# Side-chain replacements in a nanobody against a Larkinella soli protein

The target is a putative Ig domain-containing protein from Larkinella soli.

Target sequence: MNCQGSGNPDPTNQPPTAPTVSTLSATVNAAFSATLPAFTDGDNDPLTYSATSLPAWLDFAEDTRILSGIPTQAGTFNLTYSATDSKNAKTNVTVTVVVTDGTSNPPTNQPPVAPA

Starting nanobody, numbered sequentially along the chain: QVQLVESGGGLVQAGGSLRLSCAVSGRTSSANFMGWFRQAPGKEREFVATILRSGKNTLYADSVKGRFTISRDTAKNMVFLQMNSLKIEDTALYYCAVIGNVYNSPVVEVSEVAYWGQGTQVTVSS

The predicted pose of the binder on its target:
Amino acid sequence: MNCQGSGNPDPTNQPPTAPTVSTLSATVNAAFSATLPAFTDGDNDPLTYSATSLPAWLDFAEDTRILSGIPTQAGTFNLTYSATDSKNAKTNVTVTVVVTDGTSNPPTNQPPVAPA
Amino acid sequence: QVQLVESGGGLVQAGGSLRLSCAVSGRTSSANFMGWFRQAPGKEREFVATILRSGKNTLYADSVKGRFTISRDTAKNMVFLQMNSLKIEDTALYYCAVIGNVYNSPVVEVSEVAYWGQGTQVTVSS
Repeated sequence: MNCQGSGNPDPTNQPPTAPTVSTLSATVNAAFSATLPAFTDGDNDPLTYSATSLPAWLDFAEDTRILSGIPTQAGTFNLTYSATDSKNAKTNVTVTVVVTDGTSNPPTNQPPVAPA
Repeated sequence: QVQLVESGGGLVQAGGSLRLSCAVSGRTSSANFMGWFRQAPGKEREFVATILRSGKNTLYADSVKGRFTISRDTAKNMVFLQMNSLKIEDTALYYCAVIGNVYNSPVVEVSEVAYWGQGTQVTVSS
């Protein structure tokens, strides 16, 4: 007989919604990992994750959304983080990883001030 | 069930070499670091080396840099530790480890290990 959704919006008309991803910080010659926030889907359908444009030192585990690596040089690295829904609609977001060598002073050379 | 089986330990004279092996079986998640730790008698377990599971990059404790090399065989899900120029102070029980999340540090902490092997003994004699 009929298998119809009852009253929900049709999720096949919209791609996944990208999360906000804050800039990630890493240090040269230090082990780094970060779990990326999930994309959302209106019907909670399973999403397939992927990442591209990874630097040579960085891996992405699609089933856990974990970035991991040991950076070898300082720099700013941009990668593309994506989710694909069951209808093959794909949404991308840029993830930025800033790698420092641990020997550079901050630009202002001022310590942070913690509130009391 | 994750099992880590170390092998290759033994008795060796100072200046000699050993190669440790670790076979990983069972279902591991996409844990991205594997490594070696060691525990000398009367001391705490300490980090030795780690490698990305992809094989891309490695990190070593200062005490072993230039003498030890971590590597892996991606096809066989194995991790190795080549130990050259061994010293008496390298005597320890060596553990293979699957590492969970790390906290952006030049050493991997014991608390960051998800799974341990049972260890293989390395004894360096003069």

Nothing here has been tested experimentally; all structures and changes in binding are computed predictions.

## 1. T58S

Thr58, in the binder's CDR2, only grazes target Ile70. Replacing it with serine increases predicted affinity, and the replacement is kept. Ser58 lacks a methyl group but makes the same marginal contact, so the contacts do not explain the gain.

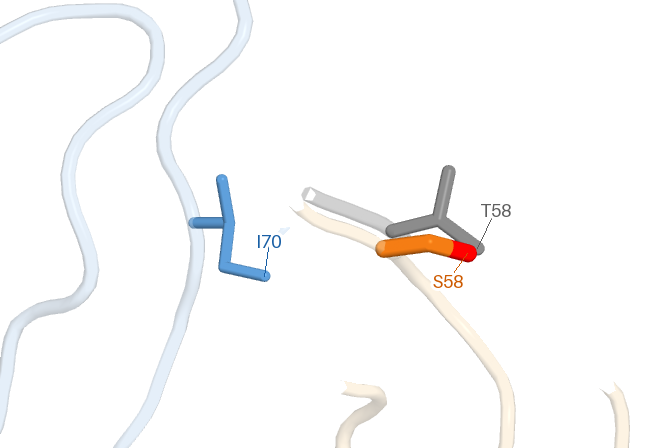
T58S beside target Ile70, with the old side chain in gray, the new one in orange and the target in blue. Dashes in these pictures mark polar contacts in a single prediction; the discussion ignores those that don't recur across predictions.

## 2. T50I and L52Y

In CDR2, Thr50 brushes target Ile70, while Leu52 rests against target Ser68 and Gly69. The double mutant comes out far behind the best design so far in the prediction and is dropped. It cannot be placed reliably on the target. Added bulk may be responsible, but this mutant does not separate the two replacements.

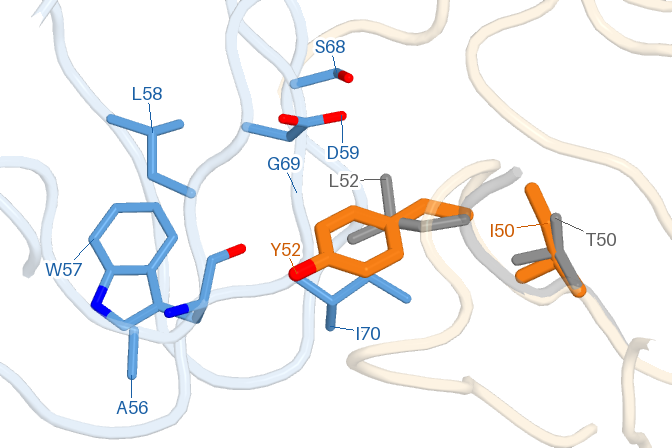
T50I and L52Y with target residues including Trp57, Ser68, Gly69 and Ile70.

## 3. G100I

Gly100 in CDR3 has no consistent contact with the target. Isoleucine here is predicted to improve binding and is carried forward. It just reaches target Ser33 and Ile66, while binder Asn104 trades contacts with target Ala26 and Thr27 for packing against Phe32 and a hydrogen bond to the Ser33 backbone. The branched residue may steady the loop in a better-fitting shape.

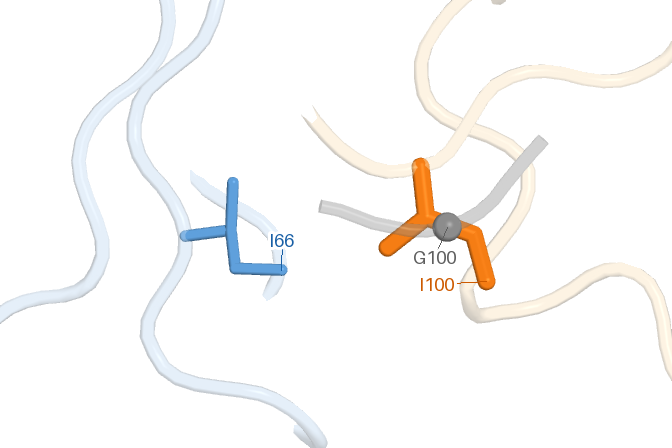
G100I beside target Ile66.

## 4. N104M and S105Y

Both CDR3 residues form backbone hydrogen bonds with target Ala31, and Asn104 also engages target Phe32 and Ser33. Predicted affinity decreases sharply, and the pair is discarded. Those interactions give way to Met104 against target Asn109 and Tyr105 against target Ala30 and Pro107. The larger side chains probably pull the loop out of its backbone pairing, though either could be responsible.

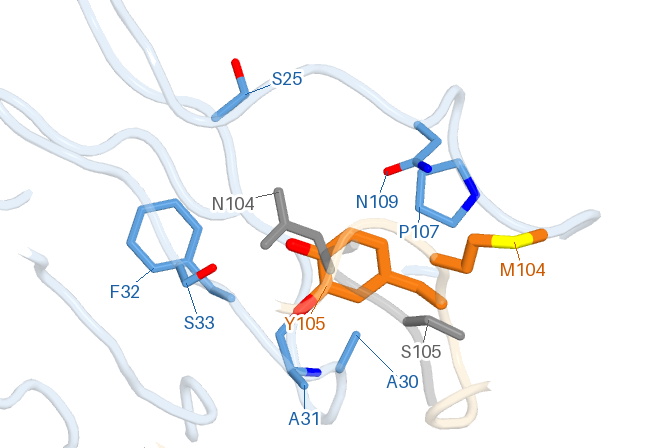
N104M and S105Y with target residues including Ala30, Ala31, Pro107 and Asn109.

## 5. A31S

The binder's own Ala31, in CDR1, makes no lasting target contact. Serine is predicted to impair binding, so alanine stays. The new residue finds no partner either, and binder Lys56 gains a hydrogen bond to the backbone of target Leu58, which leaves the loss unexplained.

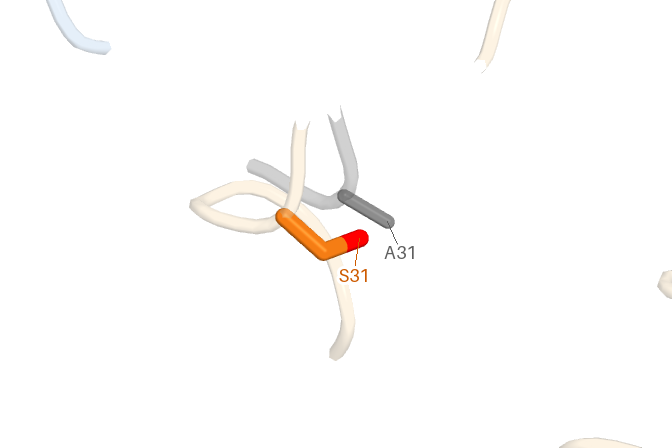
Binder replacement A31S, with no target residue near enough to draw.

## 6. L52Y

Tyrosine again replaces binder Leu52, which lies against target Ser68 and Gly69, this time with Thr50 intact. In the prediction the mutant falls far behind, and it is set aside. No dependable bound arrangement emerges, which suggests too little room for the ring. L52Y alone could therefore account for the second mutant's result.

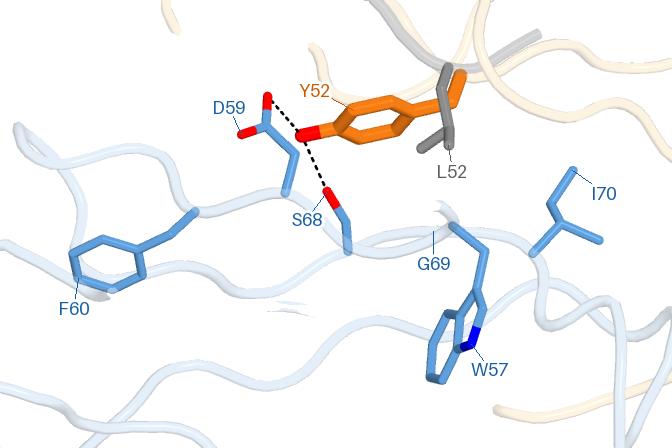
L52Y with target residues including Trp57, Asp59, Ser68 and Gly69.

## 7. L52V and L59M

Binder Leu52 covers target Ser68 and Gly69, and Leu59, also in CDR2, covers target Ala30 and Ala31. Predicted affinity is essentially unchanged, and neither replacement is adopted. Met59 keeps the same partners, while Val52 meets target Gly69 and Ile70. Binder Phe33 loses target Ile70, and binder Ser54 loses its hydrogen bond to target Asp59. Both positions appear to tolerate moderate change, unless opposing effects cancel.

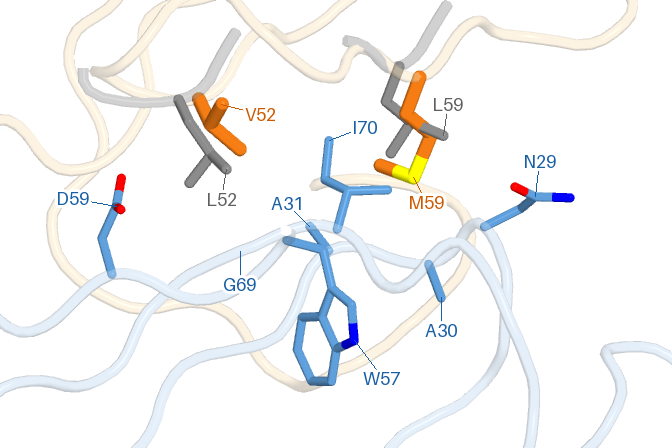
L52V and L59M with target residues including Ala30, Ala31, Gly69 and Ile70.

## 8. N101R and A114D

Within CDR3, Asn101 hydrogen-bonds to target Ser33, whereas Ala114 has no regular target partner. The mutant comes out ahead in the prediction and becomes the best design so far. Arg101 exchanges the hydrogen bond for packing against target Ile66, and Asp114 remains out of contact. Arginine's long aliphatic stem may suit isoleucine, but the gain cannot be assigned to either replacement alone.

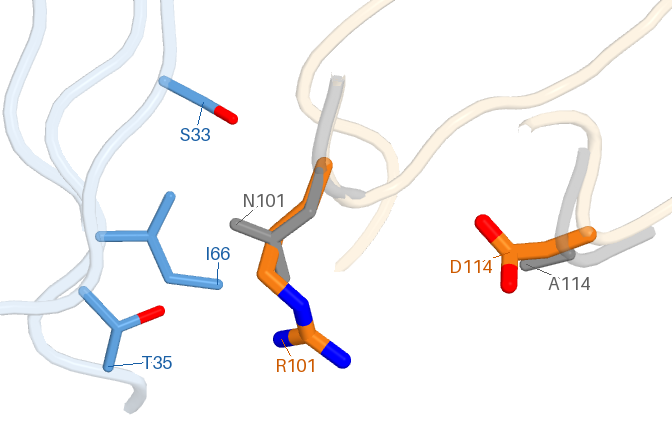
N101R and A114D with target Ser33, Thr35 and Ile66.

## 9. F33W and K56R

Phe33 in CDR1 sits on target Ala31, Ser68 and Ile70. Lys56 in CDR2 forms a salt bridge with target Asp59 and a hydrogen bond to the neighboring Leu58 backbone. Together the replacements decrease predicted affinity, and neither is kept.

Trp33 adds contact with target Gly69 and a hydrogen bond to target Ser33, while Arg56 retains only the salt bridge. Elsewhere in the binder, Asn32 and Arg53 gain contacts, but Asn57 loses its hydrogen bond to the target Ile70 backbone and Leu59 leaves target Asn29 and Ala30. The larger residues may tilt the binder, tightening one edge at the other's expense.

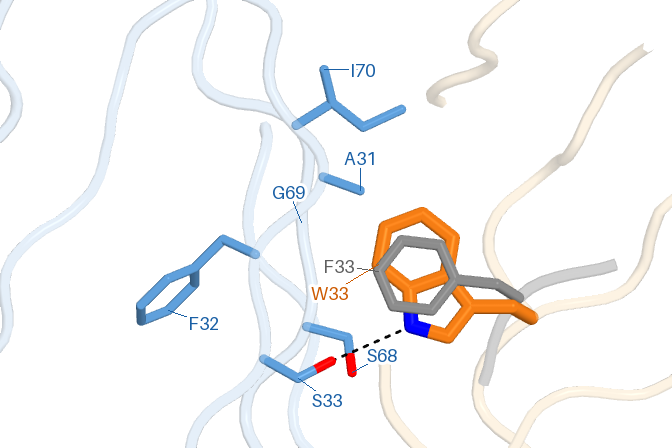
F33W with target residues including Ala31, Ser33, Ser68 and Ile70.

## 10. N32Y

Asn32 in CDR1 lightly contacts target Ala61, Ile66 and Ser68. Tyrosine is predicted to impair binding severely and is not retained. It packs more fully against all three, and binder Arg101 gains a hydrogen bond to target Thr35, but binder Asn104 loses its hydrogen bonds to the backbone of target Ala31 and Ser33. Filling this space seems to dislodge part of CDR3.

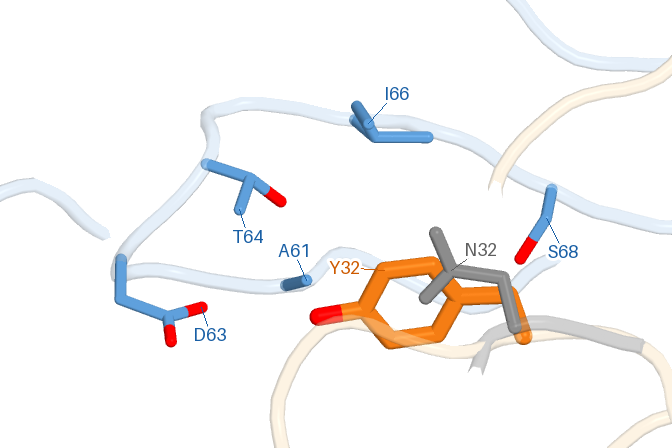
N32Y with target Ala61, Asp63, Thr64, Ile66 and Ser68.

## 11. K56T and V108S

Binder Lys56 engages target Asp59 and the Leu58 backbone, while Val108 in CDR3 skims target Ala31. A large decrease in predicted affinity follows, and the mutant is dropped. Its position on the target is uncertain. Short, neutral threonine cannot form the salt bridge, a plausible cause, although losing the nonpolar valine may also matter.

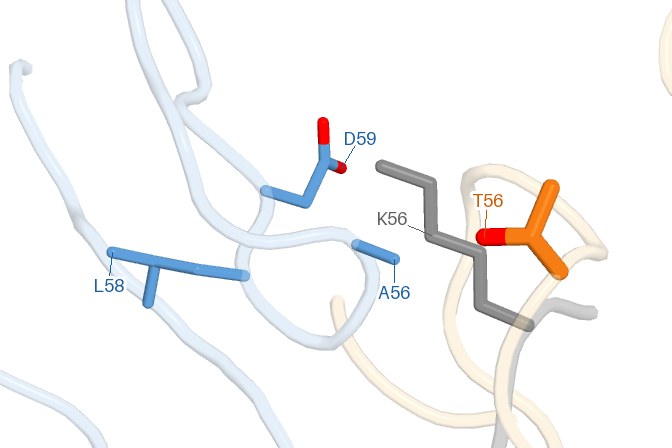
K56T with target Ala56, Leu58 and Asp59.

## 12. L52N and R101K

Binder Leu52 contacts target Ser68 and Gly69, and binder Arg101 leans on target Ile66. Predicted affinity increases, and both replacements are carried forward. Asn52 now meets target Ile70, and Lys101 preserves the Ile66 contact. Binder Arg53 settles against target Asp59, although binder Ser54 and Asn57 lose hydrogen bonds to the target. A compact residue at 52 may let CDR2 seat better, but its contribution cannot be separated from that of lysine.

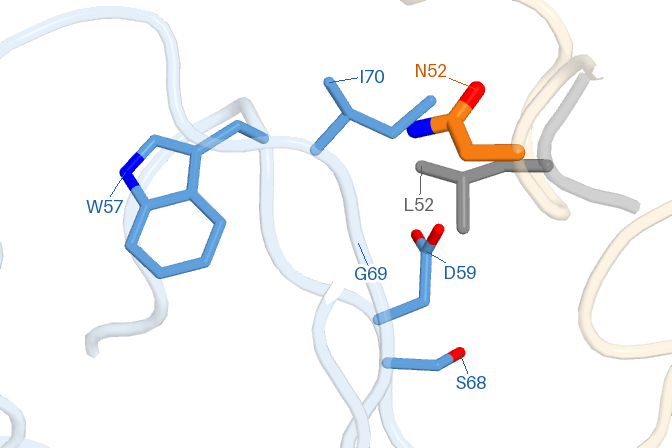
L52N with target Trp57, Asp59, Ser68, Gly69 and Ile70.

## 13. T50E

Binder Thr50 is just within reach of target Ile70. With glutamate there, the mutant comes out far behind in the prediction and is discarded. Glu50 presses against Ile70, binder Arg53 gains target Ala61, and binder Leu59 loses target Ala30. The likely cost is stripping water from a charged group beside a nonpolar surface.

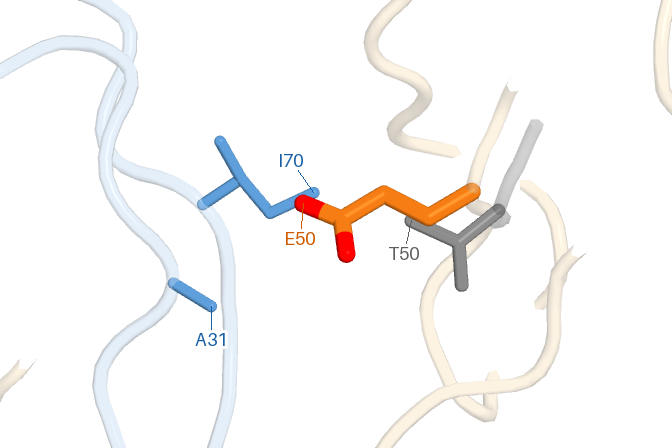
T50E with target Ala31 and Ile70.

## 14. F33I and S105F

Binder Phe33 now spans target Ala31, Phe32, Ser68, Gly69 and Ile70, and binder Ser105 pairs its backbone with that of target Ala31. The replacements are predicted to impair binding greatly, so both original residues stay. The mutant has no convincing placement. Removing the broad ring at 33, crowding the backbone pairing at 105, or both could explain this.

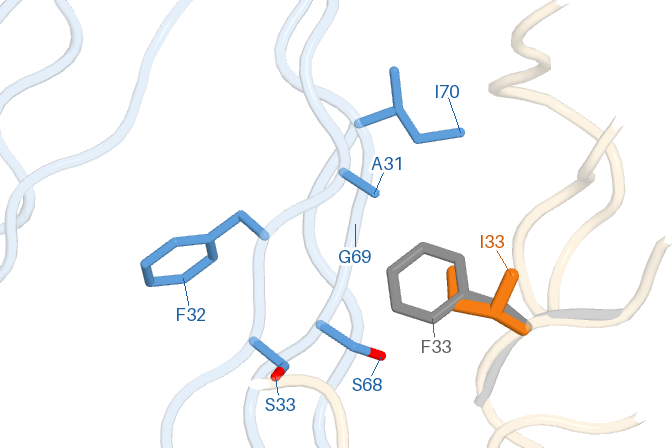
F33I, with the mutant laid onto the earlier design's pose, near target residues including Ala31, Phe32, Ser68 and Ile70.

## 15. T50D

Aspartate replaces binder Thr50 at its glancing contact with target Ile70. Predicted affinity decreases steeply, and threonine remains. Asp50 makes only faint contact with target Ala31 and Ile70, and binder Val102 stops packing against target Ser33. Since acids of both lengths fare poorly, charge is a likelier cause than size.

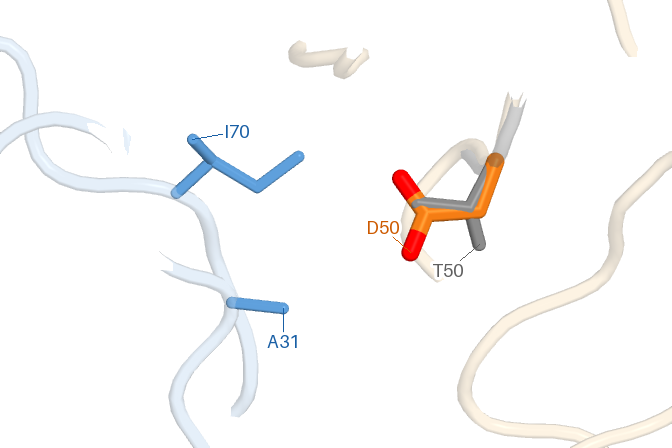
T50D, with the old binder laid onto the new pose, beside target Ala31 and Ile70.

## What the predictions favor

The best design overall carries T58S, G100I, A114D, L52N and, by way of arginine, N101K. Its predicted affinity is far higher than that of the starting nanobody, and its interface is modelled with confidence.

Final sequence: QVQLVESGGGLVQAGGSLRLSCAVSGRTSSANFMGWFRQAPGKEREFVATINRSGKNSLYADSVKGRFTISRDTAKNMVFLQMNSLKIEDTALYYCAVIIKVYNSPVVEVSEVDYWGQGTQVTVSS

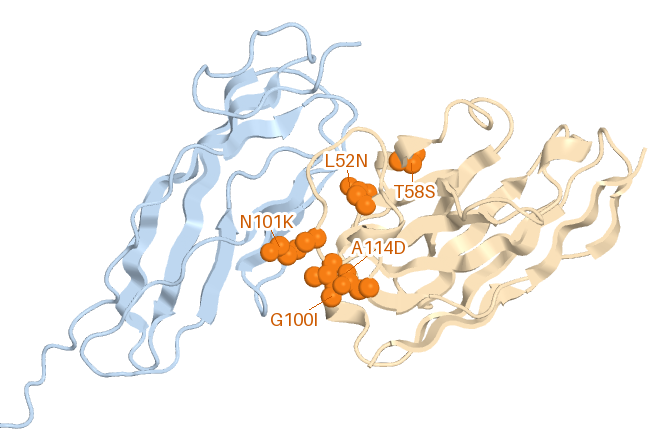
The final complex, with the target in pale blue, the binder in pale orange and side chains that differ from the start as orange spheres.

The predictions favor phenylalanine at binder position 33, bridging the target segments around Ala31 and Ile70, with a modest asparagine at 32 against target Ser68. In CDR2, Asn52, Asn57 and Leu59 gather around target Ile70, and Arg53 meets target Asp59. In CDR3, Val102, Asn104 and Ser105 run along target Ala31 to Ser33 through hydrogen bonds involving the backbone. Isoleucine is preferred to glycine at binder position 100, and serine to threonine at 58. A long basic residue at 101 appears to suit target Ile66, although it is only tried alongside other replacements.

The predictions disfavor acids at binder position 50, tyrosine at 32 or 52, and serine at 31. Evidence from double mutants also argues, less directly, against replacing Phe33 or Lys56 and against aromatic residues at 105. Extra packing appears to be a poor trade when it costs CDR3 its hydrogen bonds to the target backbone.